The target is a DUF4277 domain-containing protein from Cyanophyceae, the cyanobacteria, and the sequence used here may be a single domain of it. Its site is a largely helical surface, rich in aliphatic and aromatic side chains, with a few polar and charged ones.

Target sequence: MAHLPQQIISERIDDVVLLLEVMKKMGLPEILNQYLPRHWKQEGLDWGWVACIWLSYIISQGDHRKVRVREWVEQRHYTIEQVCGIKIRETDFTDDRLGILLKRLSKPETWK

Starting sequence of the 64-residue minibinder: NADRALAFMLSLLLEALERNDNFSPEEREGIIDAAEQIADTLKKSGYDPEEVEAFERRIERLRQ

Structure prediction before any mutation:
């Protein structure tokens, strides 16, 4: 008798893992860091990874108007760190950090 | 603004798919599906319809 496969239980996590692995393979976080350099006073995760993980949240949830990224990341903290090879700090996905990200990504000068 | 940031990220994803073919079929299909989901999100939020249509054409081409 087949038991419930682990893949089914973590289906949403598997989708995020695939997306993050591809983004890492593309070098997308590194490209984004060129557009979003860290201010010398900034601590924590590089802006490229903050952006990639935010995008993964948007794709996973299908509704970008729900601002619960911090909780979503906390629930998947270990998996994200293992897949991406990064360390996530408690403050990396606060509303303030995400607000700064979105503001910087939205500016035309960022796109040059 | 969240919509413009999302459009920028979508543009980067599509560019990567168009320039590279070092993705497995599963990886490629997954990212194309994600790109379509992002485009749909922009469409529902009222983002510039002309830009959304351009994104949708690129996604359709990639599925071929």
């Amino acid at each position: 008798m087949a038991h419930l496969p682990q893949q089914i239980i973590s289906e949403r996590i598997d989708d995020v893992v695939l997306l993050l692995e591809v983004m890492k393979k593309m070098g997308l976080p590194e490209i984004l860091n060129q557009y979003l350099p860290r201010h010398w006073k900034q601590e924590g995760l590089d802006w490229g990874w903050v952006a990639c993980i935010w995008l993964s949240y948007i794709i996973s949830q299908g509704d970008h108007r729900k601002v619960r990224v911090r909780e979503w990341v906390e629930q998947r903290h270990y998996t994200i760190e293992q897949v991406c090879g990064i360390k996530i700090r408690e403050t990396d996905f606060t509303d303030d950090r995400l607000g700064i990200l979105l503001k910087r990504l939205s500016k035309p000068e960022t796109w040059k | 603004n969240a919509d413009r940031a999302l459009a920028f990220m979508l543009s980067l994803l599509l560019e990567a798919l168009e320039r590279n073919d070092n993705f497995s079929p599963e990886e490629r299909e997954g990212i194309i599906d994600a790109a379509e989901q992002i485009a749909d999100t922009l469409k529902k939020s009222g983002y510039d319809p002309e830009e959304v249509e351009a994104f949708e054409r690129r996604i359709e081409r990639l599925r071929q």

Helix 1 of the binder lies against target residues including M26, L32, W54, L55 and L105, while helix 2 meets the target's V22, L55 and I59. Each round compares a mutation with the baseline, the best design up to that point. All structures and binding outcomes are computed predictions, not measurements.

## Round 1: E26K

The binder's E26, in helix 2, only grazes the target's L18. The E26K form is predicted to perform on a par with the baseline, which stays in place. Lysine does rest against L18, but neither that contact nor the reversed charge seems to matter much.

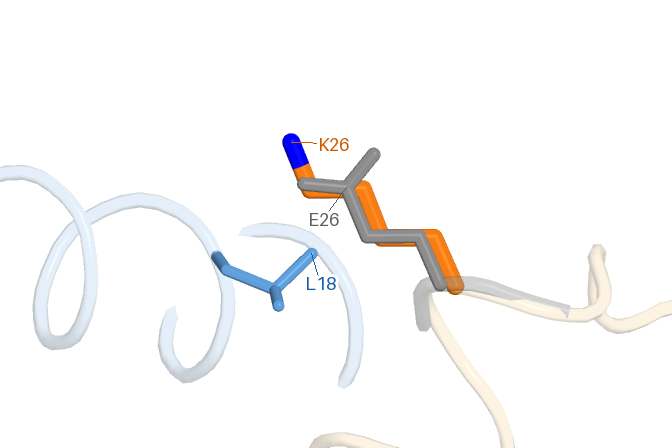
E26K beside target L18, with the old side chain in gray, the new one in orange and target residues in blue. Throughout, dashed lines are the polar contacts of just the one model drawn; the text follows the consensus of the predictions, so the two can differ.

## Round 2: E26Y

E26Y puts an aromatic ring in place of the same glutamate near target L18. Predicted binding is essentially unchanged, and the mutation is not kept. Tyrosine leans on L18, while packing against target K25 passes from the binder's F23 to its E27. Acidic, basic and aromatic residues fare alike here, suggesting a peripheral position.

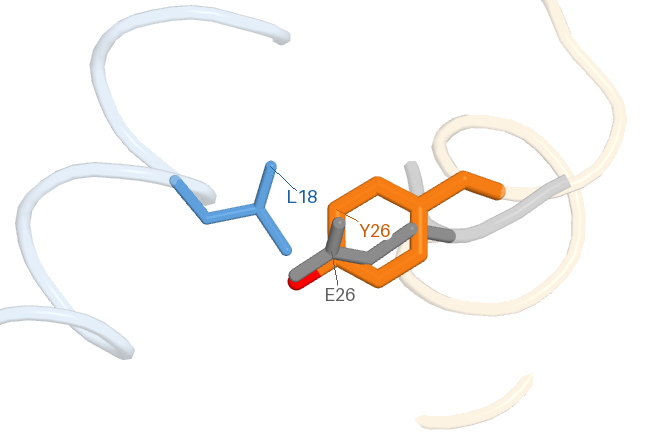
E26Y beside target L18.

## Round 3: N1L

The binder's first residue, N1, hydrogen-bonds through its backbone to target S106. Introducing N1L leaves predicted affinity about where it was, so the baseline stands. Leucine keeps the backbone bond and adds contact with target K103 and S106, but a chain end may be too mobile to profit from it.

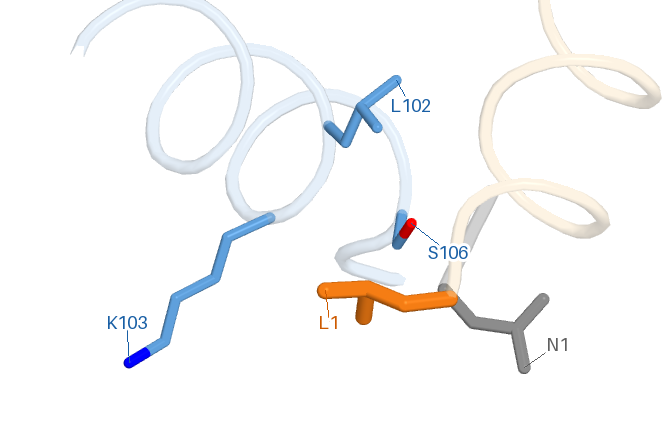
N1L with target L102, K103 and S106.

## Round 4: L6E

In helix 1, the binder's L6 sits against target W54 and I58. Following L6E, the binder is expected to bind far less tightly, and leucine stays. The variant has no reliable modelled placement. Losing leucine's fit is the likely cause, perhaps compounded by the cost of stripping water from a carboxylate beside nonpolar groups.

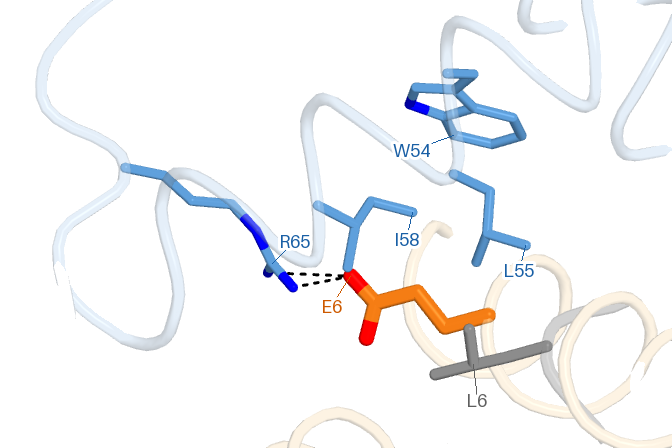
L6E with target W54, L55, I58 and R65.

## Round 5: I31M

The binder's I31, in helix 2, touches target V22. The predicted effect of I31M on binding is favorable, and this design becomes the baseline. Methionine retains V22 and also reaches target L19 and M26. Its longer, unbranched side chain probably extends across a hydrophobic patch that isoleucine only partly covers.

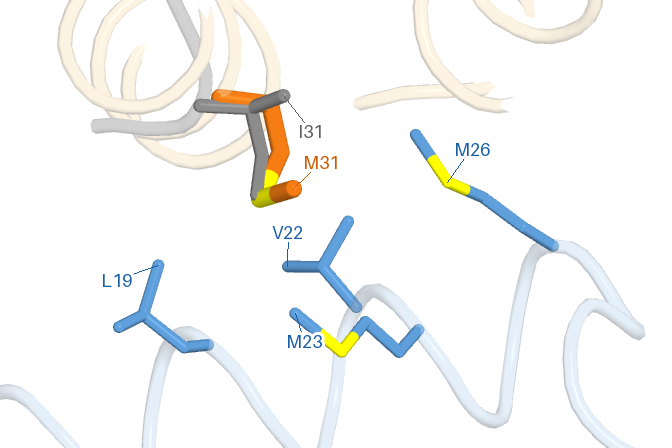
I31M with target L19, V22, M23 and M26.

## Round 6: R4K

Near the start of helix 1, the binder's R4 lies against target S106. The R4K form is predicted to perform worse than the baseline and is dropped. Lysine still touches S106, and the binder's A2 picks up target H64, so the contacts do not explain the decline. Arginine hydrogen-bonds to the S106 backbone in the starting model, a role lysine may fill less well.

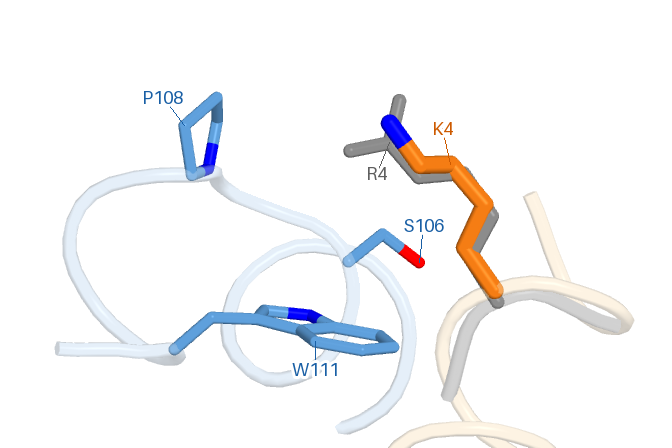
R4K with target S106, P108 and W111.

## Round 7: L6F

L6F replaces the binder leucine that meets target W54 and I58 with phenylalanine. Predicted binding is much weakened, and the baseline is retained. The ring keeps both partners and adds target H64, while contact with target L102 shifts from the binder's A5 to A2. The bulkier side chain may nudge the start of helix 1 out of its preferred seat.

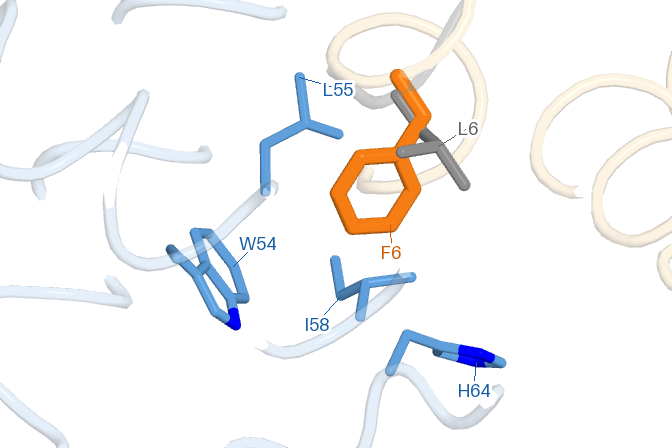
L6F with target W54, L55, I58 and H64.

## Round 8: Q37L

The binder's Q37, in helix 2, hydrogen-bonds to the backbone of target I59. Introducing Q37L decreases predicted affinity, so glutamine remains. Leucine merely brushes target R12 and I59. Its side chain cannot form a hydrogen bond, and it apparently buries too little surface to compensate.

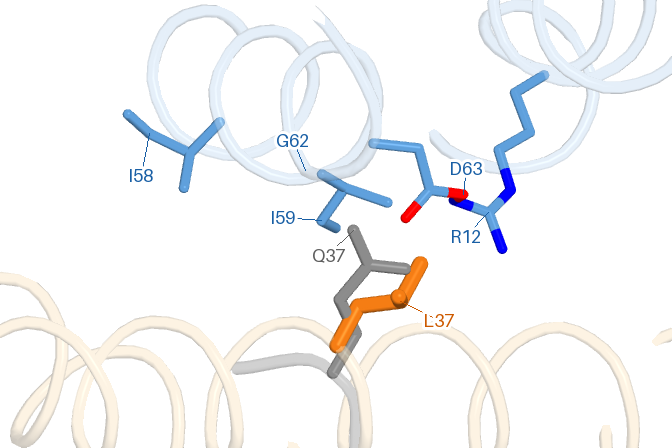
Q37L with target R12, I58, I59, G62 and D63.

## Round 9: M31P

The binder's M31 spans target L19, V22 and M26. Following M31P, binding is expected to be far weaker, and methionine is kept. No dependable complex emerges. Proline lacks methionine's reach, and it has no amide hydrogen to sustain the backbone bonding within helix 2, so both packing and helix shape may suffer.

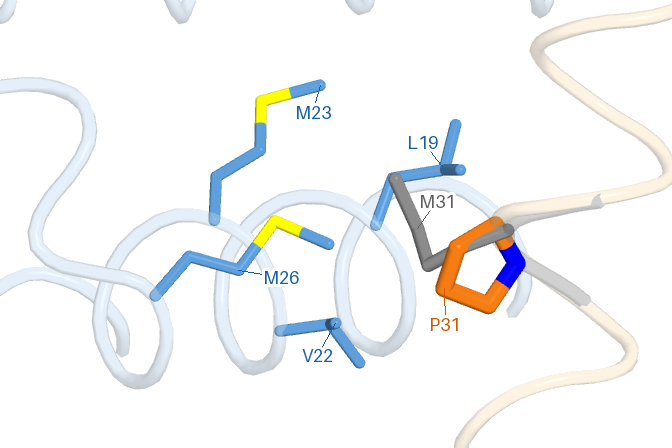
M31P, with the variant laid onto the earlier design's pose, beside target L19, V22, M23 and M26.

## Round 10: A34S

Further along helix 2, the binder's A34 rests on target I59. The predicted effect of A34S is strongly detrimental, and it is not adopted. The binder takes a different pose, in which serine hydrogen-bonds to target W111 and to the backbone of target L105 and K107. These bonds belong to a poorer arrangement; the original one probably disfavors a hydroxyl against I59.

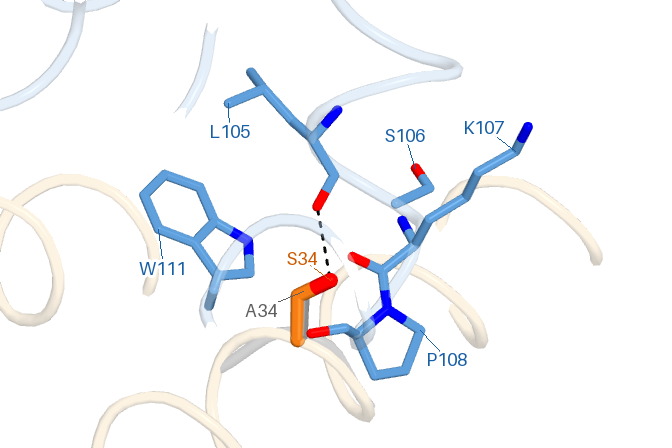
A34S, with the old binder laid onto the new pose, beside target L105, S106, K107, P108 and W111.

## Round 11: L6V

L6V shortens the binder side chain facing target W54 and I58. The L6V form is predicted to perform far worse than the baseline and is set aside. Its position on the target is uncertain. Valine is nonpolar, but it has less reach than leucine and suits a helix less well, so hydrophobicity alone seems insufficient here.

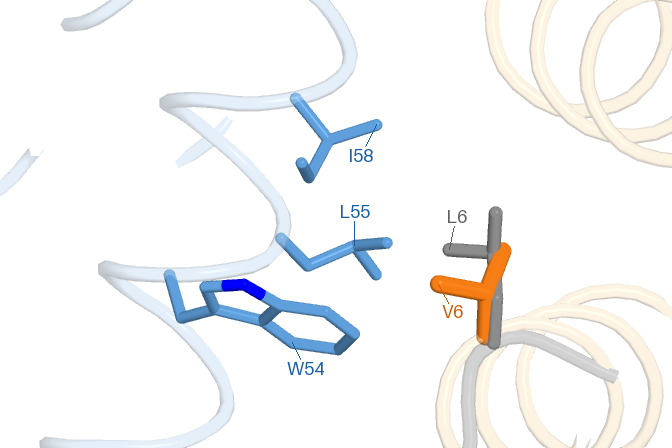
L6V, with the variant laid onto the earlier design's pose, beside target W54, L55 and I58.

## Round 12: F8I

The binder's F8, in helix 1, nestles among target Y35, L105, T110 and W111. With F8I, predicted binding falls sharply, and phenylalanine stays. The binder settles in another pose, with isoleucine against target M26. A broad, flat ring probably fills this partly aromatic pocket in a way that a smaller, branched side chain cannot.

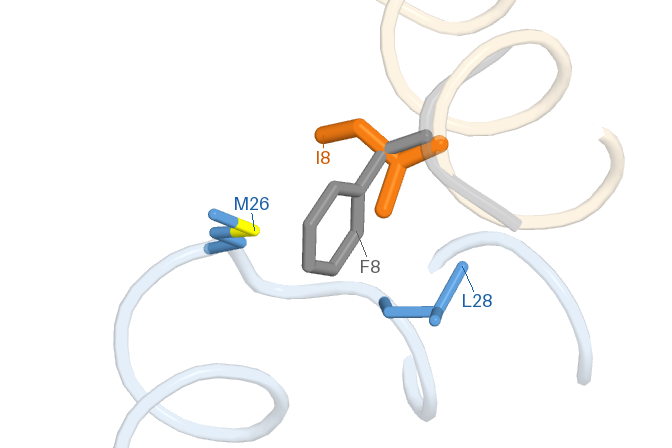
F8I, with the old binder laid onto the new pose, beside target M26 and L28.

## Round 13: L6W

L6W places the largest aromatic side chain where the binder's leucine meets target W54 and I58. Introducing it greatly decreases predicted affinity, and the baseline holds. The model finds no convincing way to seat the variant. With charged, smaller and larger replacements all faring badly, this spot appears to require leucine's particular size and shape.

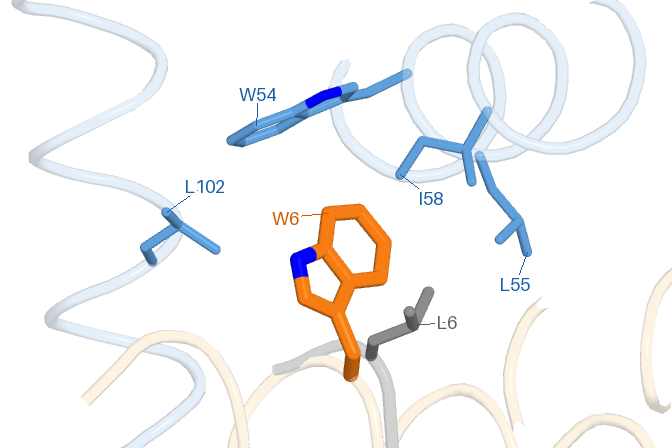
L6W with target W54, L55, I58 and L102.

## Round 14: I38Y

The binder's I38, in helix 2, contacts target L55 and I59. Following I38Y, the binder is expected to hold the target far less tightly, so isoleucine remains. No trustworthy pose is obtained. A long, rigid ring tipped with a hydroxyl may simply not fit against these aliphatic residues.

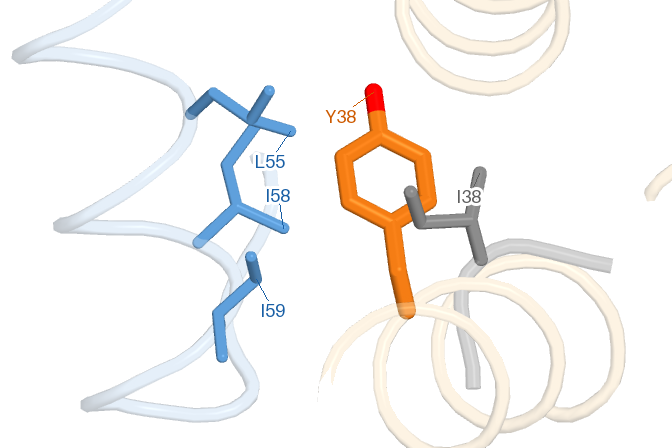
I38Y with target L55, I58 and I59.

## Round 15: L17I

Late in helix 1, the binder's L17 touches target M26. The computed effect of L17I on binding is detrimental, and it is not carried forward. Isoleucine makes no persistent contact with the target. The two residues are isomers, but moving the branch closer to the backbone probably draws the side chain away from M26.

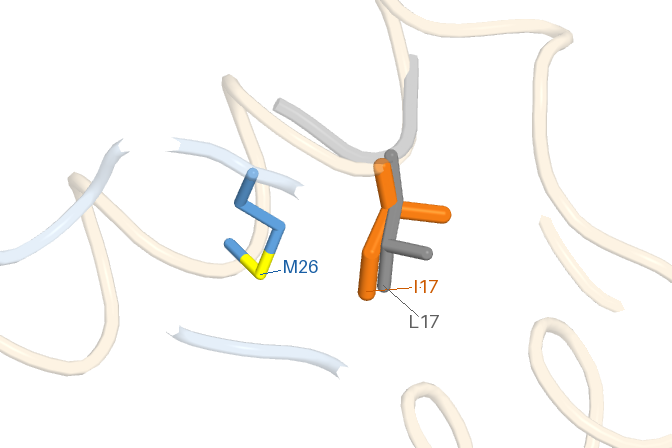
L17I beside target M26.

## Round 16: M9I

The binder's M9, in helix 1, reaches among target L32, A51, L55 and L105. The M9I form is predicted to perform far worse than the baseline, which is retained. The pose changes, leaving isoleucine against target L28 and L32. Methionine's slender, flexible chain likely enters a recess that a shorter, branched residue cannot fill.

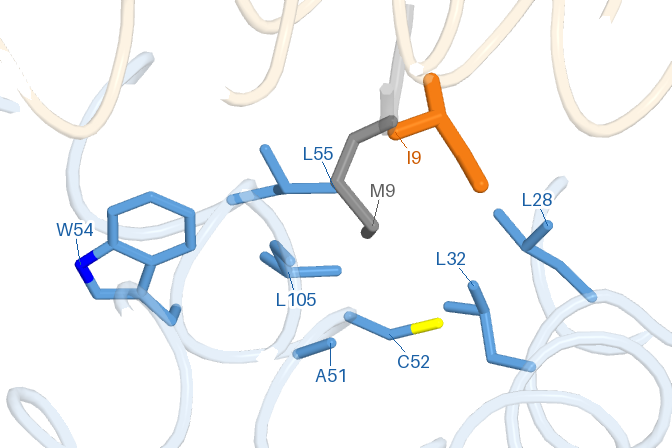
M9I with target L28, L32, A51, C52, W54, L55 and L105.

## Round 17: A5P

The binder's A5, near the beginning of helix 1, lies against target W54, L102 and L105. With A5P, predicted binding improves greatly, and the variant becomes the baseline. Proline has the same partners, and the binder's M9 loses its contact with L105, so the contacts alone do not account for the gain. Proline is often accommodated in a helix's first turn, where its amide hydrogen is not needed. Here it may stiffen the backbone and fit the hydrophobic surface more snugly.

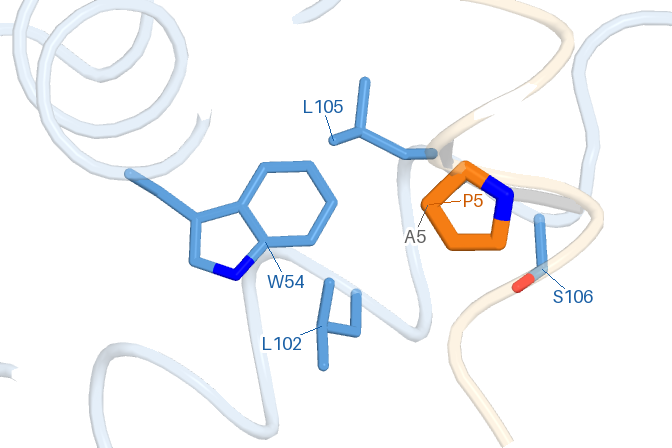
A5P with target W54, L102, L105 and S106.

## Round 18: M9I

M9I is now made in the design carrying P5, where the binder's methionine contacts target L32, A51 and L55. Introducing it sharply decreases predicted affinity, and methionine is kept. Isoleucine touches target W54 and L55 but misses L32 and A51. The similar outcome in both backgrounds supports a need for methionine's reach.

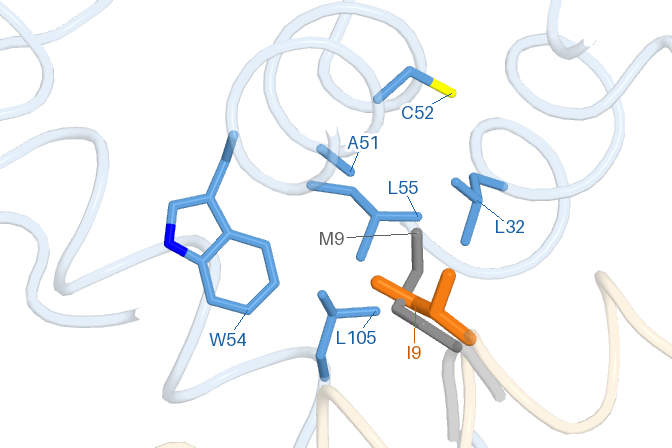
M9I with target L32, A51, C52, W54, L55 and L105.

## What the predictions favor

The best design overall carries I31M and A5P. It is predicted to bind far better than the starting design, and its interface is modelled with confidence.

Final sequence: NADRPLAFMLSLLLEALERNDNFSPEEREGMIDAAEQIADTLKKSGYDPEEVEAFERRIERLRQ

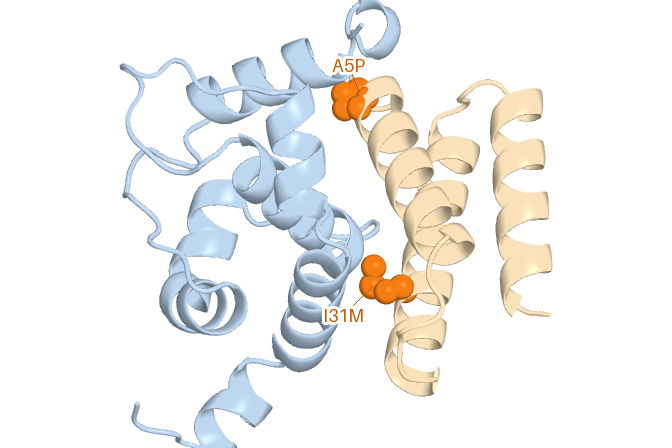
The whole final complex, with the target in pale blue, the binder in pale orange and side chains that differ from the start as orange spheres.

The predictions favor closely fitted nonpolar side chains on both binder helices. Helix 1 does best with proline at position 5 against target W54, L102 and L105, leucine at 6 against W54 and I58, and phenylalanine at 8 among Y35, L105 and W111. It also favors methionine at 9, reaching target L32, A51 and L55, and leucine at 17, reaching M26. Helix 2 favors methionine at 31 across target L19, V22, M23 and M26, a small nonpolar alanine at 34 against I59, and isoleucine at 38 against L55 and I59.

Among polar binder residues, arginine is preferred at 4, beside target S106, and glutamine at 37, near the target's I59 backbone. The final model also pairs binder E27 with target K25 and binder K44 with target D63, though neither salt bridge is tested by mutation. Binder positions 1 and 26 tolerate the changes tried without benefit.

The changes to avoid are charge or a hydroxyl against the hydrophobic surface, large rings at binder positions 6 and 38, and proline within helix 2. Valine or isoleucine is also disfavored where leucine, methionine or phenylalanine already fits. On this target, predicted binding appears to depend more on the shape of each side chain than on simply adding contacts.